The target is a DNA alkylation repair protein from the Terrabacteria group, possibly a single domain of it.

Target sequence: MPYIVGGYLFDKPRDVLYDLARSQNLWERRTAIVSTAYFIKQGDVADTFTIAEMLLNDDHDLIHKALGGWLREAGKKDQQELLRFLDLHAATMPRTALRYAIEHLDKAQRDHYRGMKQAM

Starting minibinder: SLKREARRLVRQLKKEFSKDTILAFLMVIVVTLIRAGARGEEPTERIKMLLHMAKAIVDLLGDPRAQEMYDELQKKIKGTKLEKVIQKIN

Here is the predicted structure of the unmutated complex.
Amino acid sequence: MPYIVGGYLFDKPRDVLYDLARSQNLWERRTAIVSTAYFIKQGDVADTFTIAEMLLNDDHDLIHKALGGWLREAGKKDQQELLRFLDLHAATMPRTALRYAIEHLDKAQRDHYRGMKQAM
Amino acid sequence: SLKREARRLVRQLKKEFSKDTILAFLMVIVVTLIRAGARGEEPTERIKMLLHMAKAIVDLLGDPRAQEMYDELQKKIKGTKLEKVIQKIN
């Protein structure tokens, strides 16, 4: 393959991707995390977790589902980074996102993170 | 050719990713191109490849949402250095 799609789509420092994550437009914010799928496939999960942190306080259910699904996919590639993310955020993150993110963890781990809920 | 390579890459993306995910890739491409055009950037090989990728996604995905994004791209790069390039690709 003479050209790598990621090299053409996502410049360092990946300004477009992160600007989308900060957008007032719901679909642009969702696009930011969904598009990291390309890098997850290559084993690079860093942008997924960084953008996930940016989206933790988003109020839209579509964002919560995308957040959880992509955390799950990134965790399949790097479970230790997923566990570190959950240690920091499981207590406060949206419950739908948490449920999706932990789907492939073992029962004890799922029970642990599901039981982490901070009083408002 | 860039056209042939872009179509090959899009066919590979269709094997690996959902339609919804490919539309997300297209949005990133479109925003990148609109910004490049607005900055007056020359149509480098990178820019030409992105234009070919956008066209290939539209042609091969068969989704009207991709066509809508491509139509917006064409409107937003009118008068920029990218206009003639996208017209030749069409």

Every structure and outcome here is a computed prediction, and none comes from an experiment.

## Mutant 1

Problem: What follows from E16→D/T32→I, in the binder's first and second helices?

Solution: Predicted affinity decreases sharply. The shorter D16 loses E16's contact with target K41. I32 packs against target Y8 and L9, but the binder shifts, and its F17 leaves target A37, Y38 and K41. Either mutation could be responsible.

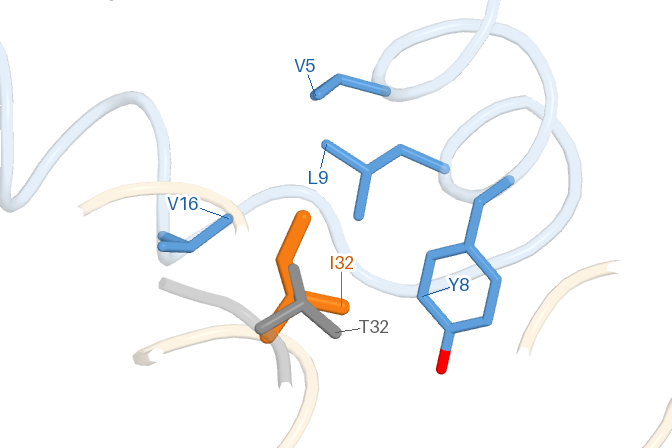
T32→I near target V5, Y8, L9 and V16, with the old side chain gray, the new one orange and target residues blue. Dashes in these pictures mark polar contacts in a single prediction; the text counts only contacts that most of the models share.

## Mutant 2

Problem: How does the binder take an added hydroxyl in helix 2, F25→Y?

Solution: The mutation is predicted to be severely damaging. F25 rests against target L9, S35 and Y38, whereas the mutant cannot be placed reliably. This largely nonpolar site may have no room or partner for a hydroxyl.

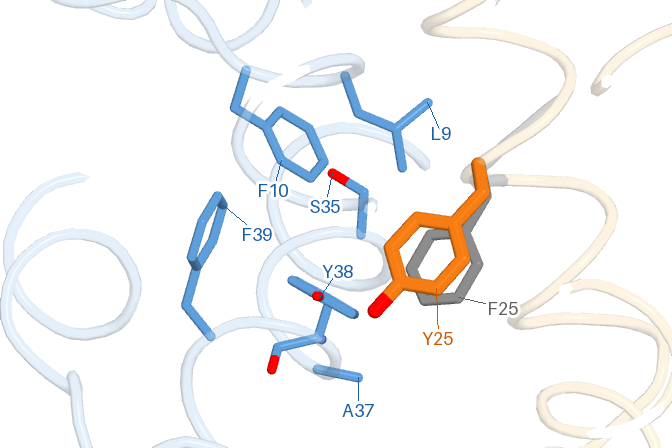
F25→Y, overlaid on the incumbent's pose, with target L9, S35 and Y38.

## Mutant 3

Problem: What do two new acids in helices 2 and 3, R35→D/L50→E, do?

Solution: They make a far poorer predicted binder, with no dependable pose. R35 forms a salt bridge with target D19, which aspartate would probably repel. L50 lies against target Y8 and L9, where burying a charge should be costly. Either could explain the loss.

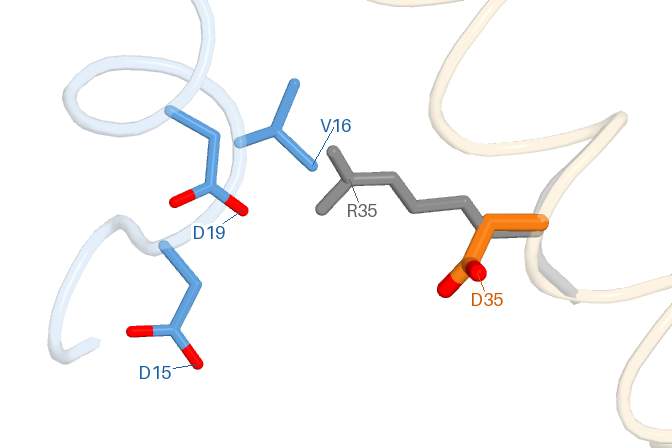
R35→D, overlaid on the incumbent's pose, with target D15, V16 and D19.

## Mutant 4

Problem: How does D20→E/R35→Y, both in helix 2, compare with the incumbent?

Solution: It is inferior by the score. E20 keeps the charge but loses the salt bridge to target R30. Y35 still touches target V16 but gives up the bridge to D19. Binder A24 also leaves target S35. The lost charge pairs are likely causes, though their shares are unknown.

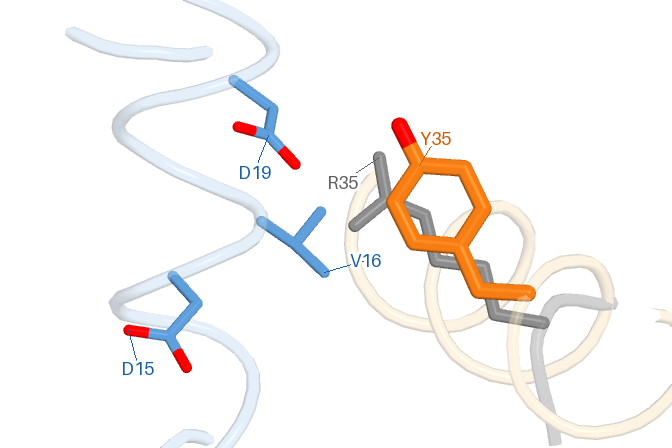
R35→Y beside target D15, V16 and D19.

## Mutant 5

Problem: What happens with a larger ring in the binder's first loop, F17→W?

Solution: Binding is predicted to weaken greatly. F17 sits against target A37, Y38 and K41, and tryptophan yields no trustworthy pose. The indole may be too bulky for that spot.

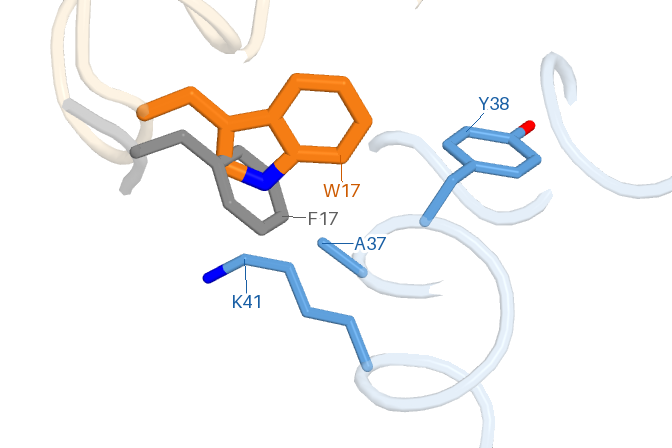
F17→W with target A37, Y38 and K41.

## Mutant 6

Problem: What is the effect of E16→S alone, in helix 1?

Solution: Predicted affinity falls steeply, and the binder's placement becomes uncertain. E16 lies against target K41. Both serine and aspartate are shorter, so glutamate's reach, or its stronger preference for helices, may matter here.

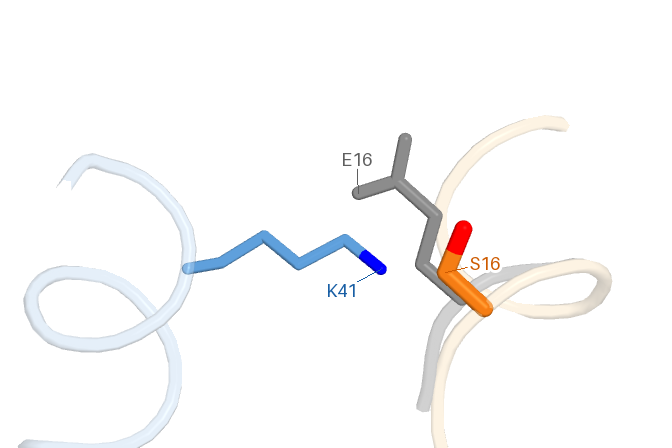
E16→S, overlaid on the incumbent's pose, beside target K41.

## Mutant 7

Problem: How does an aliphatic side chain, F25→L, fare in helix 2?

Solution: The mutant is a much poorer predicted binder. Leucine keeps the contact with target Y38 but loses L9 and S35. Together with the tyrosine result, this suggests a site closely fitted to phenylalanine.

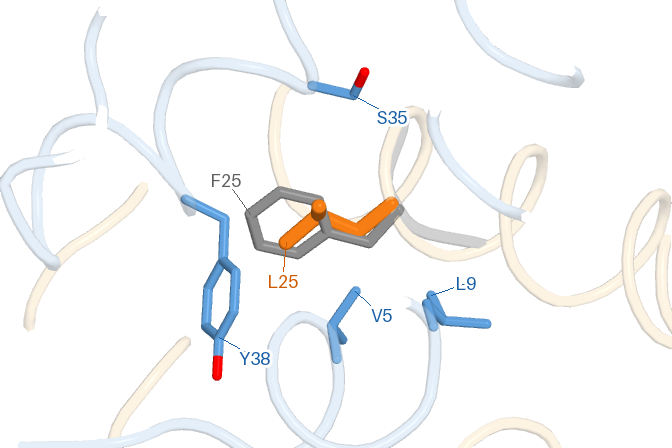
F25→L among target V5, L9, S35 and Y38.

## Mutant 8

Problem: What comes of shortening a side chain in the binder's helix 1, L9→V?

Solution: The mutation is predicted to be advantageous, and this mutant becomes the incumbent. Binder L9 only grazes target M1 and V5, and valine grazes V5 alone. These faint contacts do not explain the gain.

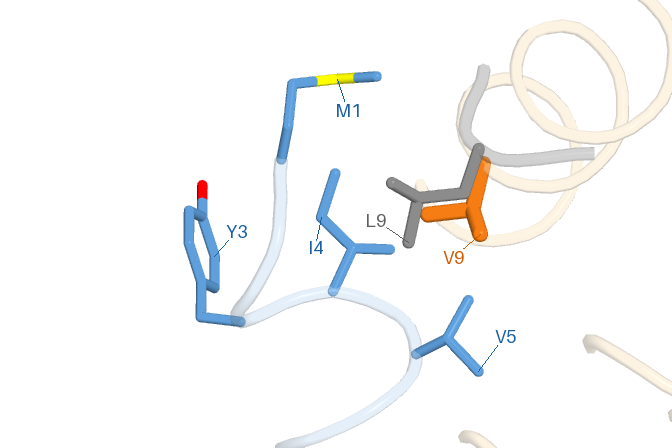
Binder L9→V near target M1, Y3, I4 and V5.

## Mutant 9

Problem: What does M27→L, in helix 2, do to the new incumbent?

Solution: Predicted affinity increases, so L27 is carried forward. Methionine touches target W27, E28 and T31, and leucine keeps the last two, while binder R35 picks up packing against target V16. A less flexible hydrophobic side chain may seat the helix better.

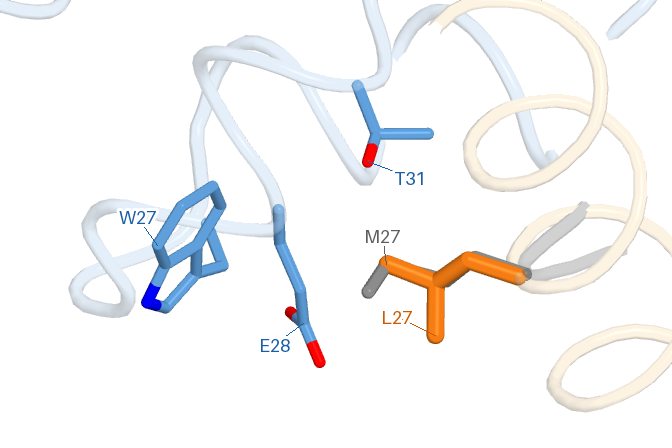
Binder M27→L with target W27, E28 and T31.

## Mutant 10

Problem: How does the helix 2 pair T21→V/V30→K fare?

Solution: It is superior by the score, and both mutations join the incumbent. T21 touches only target V34, while valine also reaches A37 and W70. Position 30 makes no lasting target contact before or after. Binder L13, A24 and F25 gain packing, while M53 leaves target L9 and R46 loses a hydrogen bond to the backbone of target G7.

Replacing a hydroxyl with a methyl plausibly suits the nonpolar patch at position 21, but K30 may contribute indirectly.

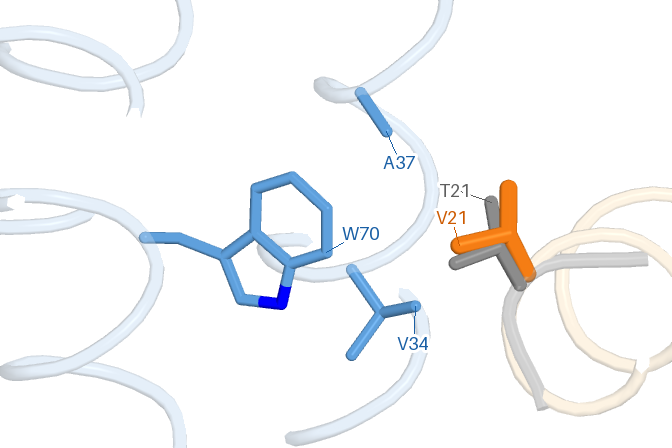
T21→V with target V34, A37 and W70.

## Mutant 11

Problem: What does a positive charge in helix 2, L27→R, bring?

Solution: It is predicted to weaken binding greatly. Arginine forms a salt bridge with target E28, but leucine's contact with T31 is gone and the binder adopts a different pose. The charge pair apparently cannot make up for the lost fit.

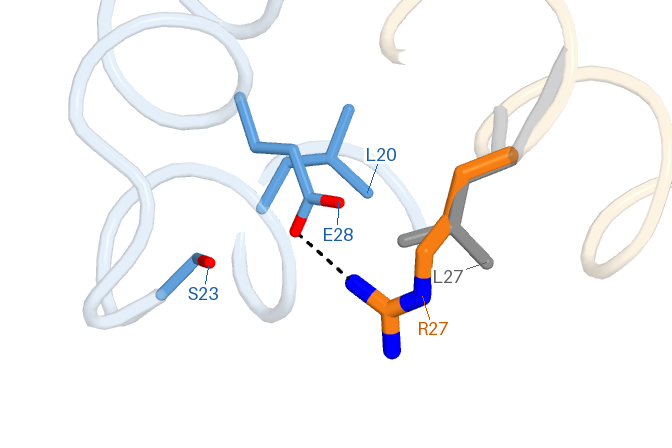
L27→R, with the incumbent overlaid on the new pose, near target L20, S23 and E28.

## Mutant 12

Problem: What follows from R46→V in helix 3?

Solution: Predicted affinity decreases. R46 packs against target Y8 and D11 and donates a hydrogen bond to the Y8 backbone. Valine retains only the Y8 packing, and binder F25 loses target L9. Arginine's long, polar side chain seems useful here.

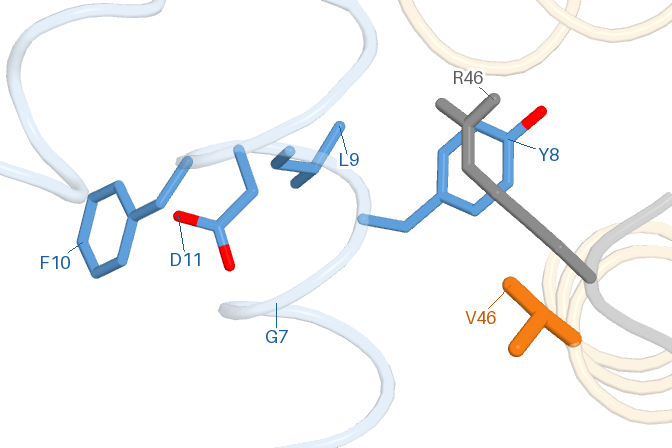
R46→V beside target G7, Y8, L9, F10 and D11.

## Mutant 13

Problem: And what about an aromatic ring at that position, R46→F?

Solution: The mutant is far inferior by the score. Like valine, phenylalanine touches target Y8 but loses D11 and the hydrogen bond. New contacts appear elsewhere, but binder V9, E16 and F25 lose theirs with target V5, K41 and L9, respectively. Bulk does not seem to replace a hydrogen bond donor.

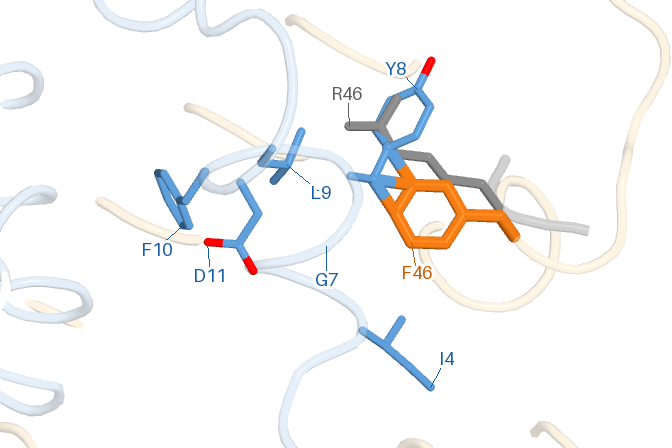
R46→F with target I4, G7, Y8, L9, F10 and D11.

## Mutant 14

Problem: What does M53→Y, further along helix 3, change?

Solution: The mutation is predicted to be damaging. Methionine brushes target V5 and Y8, and tyrosine brushes G7 and Y8, while binder F25 gains contact with target F10. Nothing in these contacts accounts for the decline.

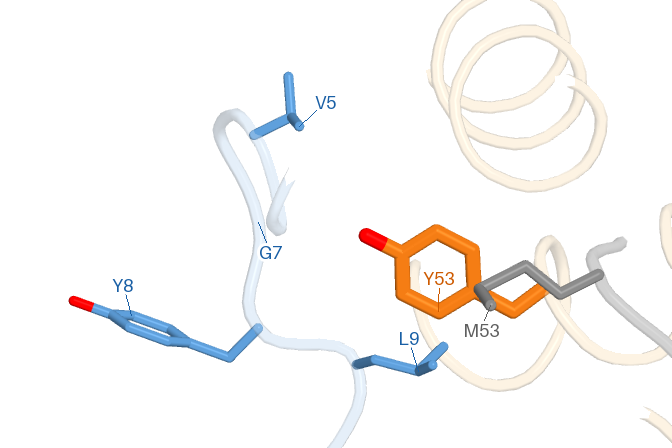
M53→Y near target V5, G7, Y8 and L9.

## Mutant 15

Problem: What results from enlarging two helix 2 residues, V21→Y/A24→Q?

Solution: Predicted affinity drops heavily, and no reliable pose emerges. V21 fits against target V34, A37 and W70, and A24 against T31, V34 and S35. Larger side chains probably crowd this close approach, though neither mutation is tested alone.

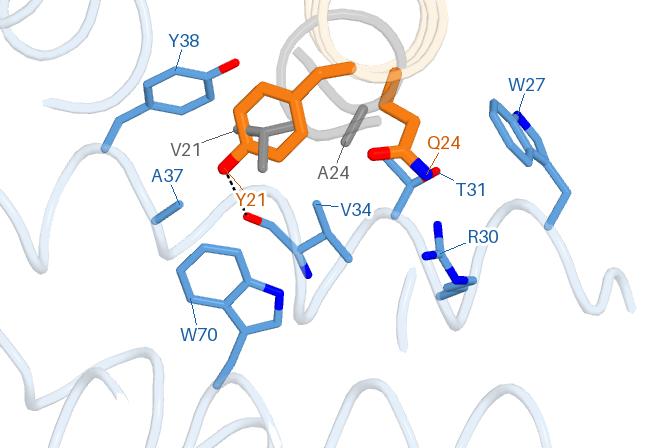
V21→Y/A24→Q with target T31, V34, A37, Y38 and W70.

## Mutant 16

Problem: How does the binder respond to D20→G in helix 2?

Solution: The mutation is predicted to be highly damaging, leaving the pose unresolved. Glycine cannot form D20's salt bridge with target R30 and may also loosen the helix. Since the glutamate mutant loses that bridge too, both charge and geometry probably count.

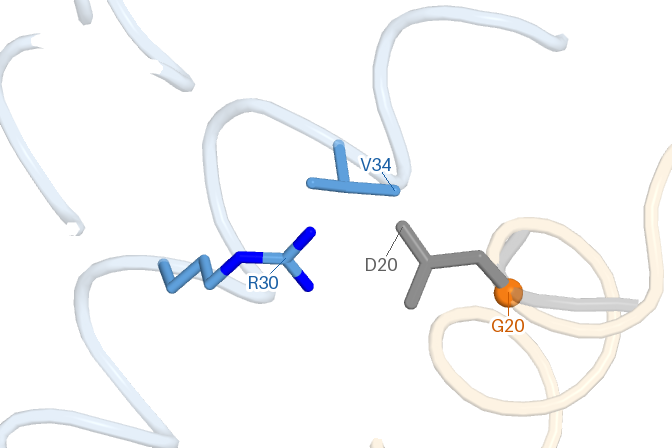
D20→G, overlaid on the incumbent's pose, with target R30 and V34.

## Mutant 17

Problem: What does V21→M/R46→V, across helices 2 and 3, produce?

Solution: It gives a far poorer predicted binder. M21 keeps target W70 but loses V34 and A37, and V46 again holds only target Y8. The pose shifts, breaking the contacts of binder L13, E16 and D20 with target V5, K41 and R30. R46→V alone costs less, so methionine probably adds to the harm.

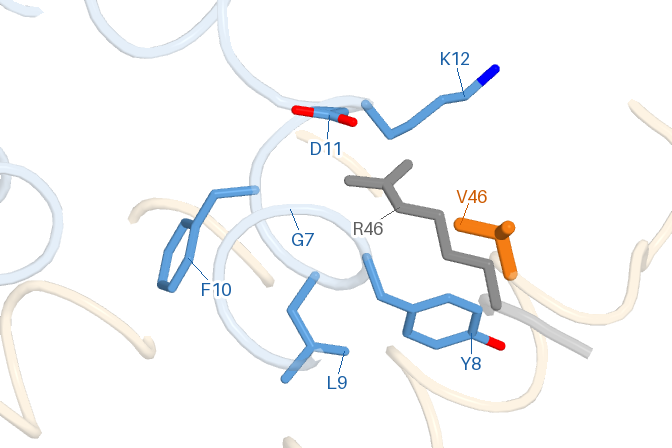
R46→V with target G7, Y8, L9, F10, D11 and K12.

## What the target wants

The best design is mutant 10, which carries L9→V/T21→V/M27→L/V30→K. It is a far better predicted binder than the starting design, and its interface is modelled with confidence.

Final sequence: SLKREARRVVRQLKKEFSKDVILAFLLVIKVTLIRAGARGEEPTERIKMLLHMAKAIVDLLGDPRAQEMYDELQKKIKGTKLEKVIQKIN

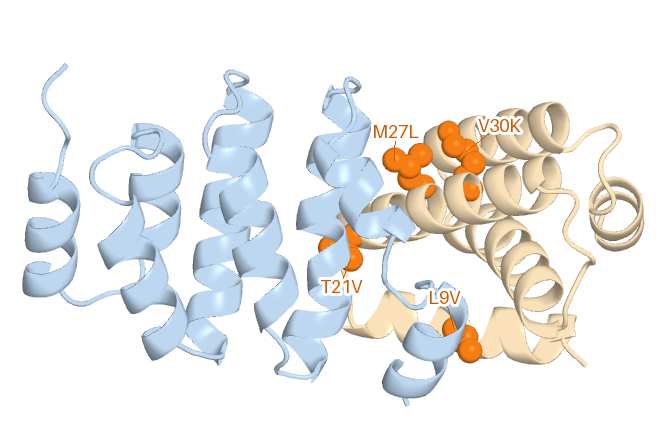
The final complex, with the target pale blue, the binder pale orange and side chains that differ from the start as orange spheres.

The predictions favor a closely fitted hydrophobic core, built on helix 2 and the loop before it. Phenylalanine is preferred at binder positions 17 and 25, both against target Y38. Small side chains appear to suit positions 21 and 24, valine and alanine against target V34, although the evidence comes from paired mutations. Leucine does best at 27, against target E28 and T31, and valine is preferred at 9, near target V5. Binder V28, I29, V31, M49 and L50 add packing against target Y8, L9, F10 and V16, but none is varied alone.

Around this core, the predictions favor keeping the polar contacts: binder D20 with target R30, R46 with the target Y8 backbone, and E16 beside target K41. Binder R35, paired with target D19, looks worth keeping too, though it is only changed in double mutants.

The changes to avoid are larger side chains at 17, 21 and 24, tyrosine or leucine at 25, tyrosine at 53, shorter side chains at 16, and hydrophobic replacements for R46. Even a new salt bridge, as with arginine at 27, can accompany much weaker predicted binding when the surrounding fit is lost.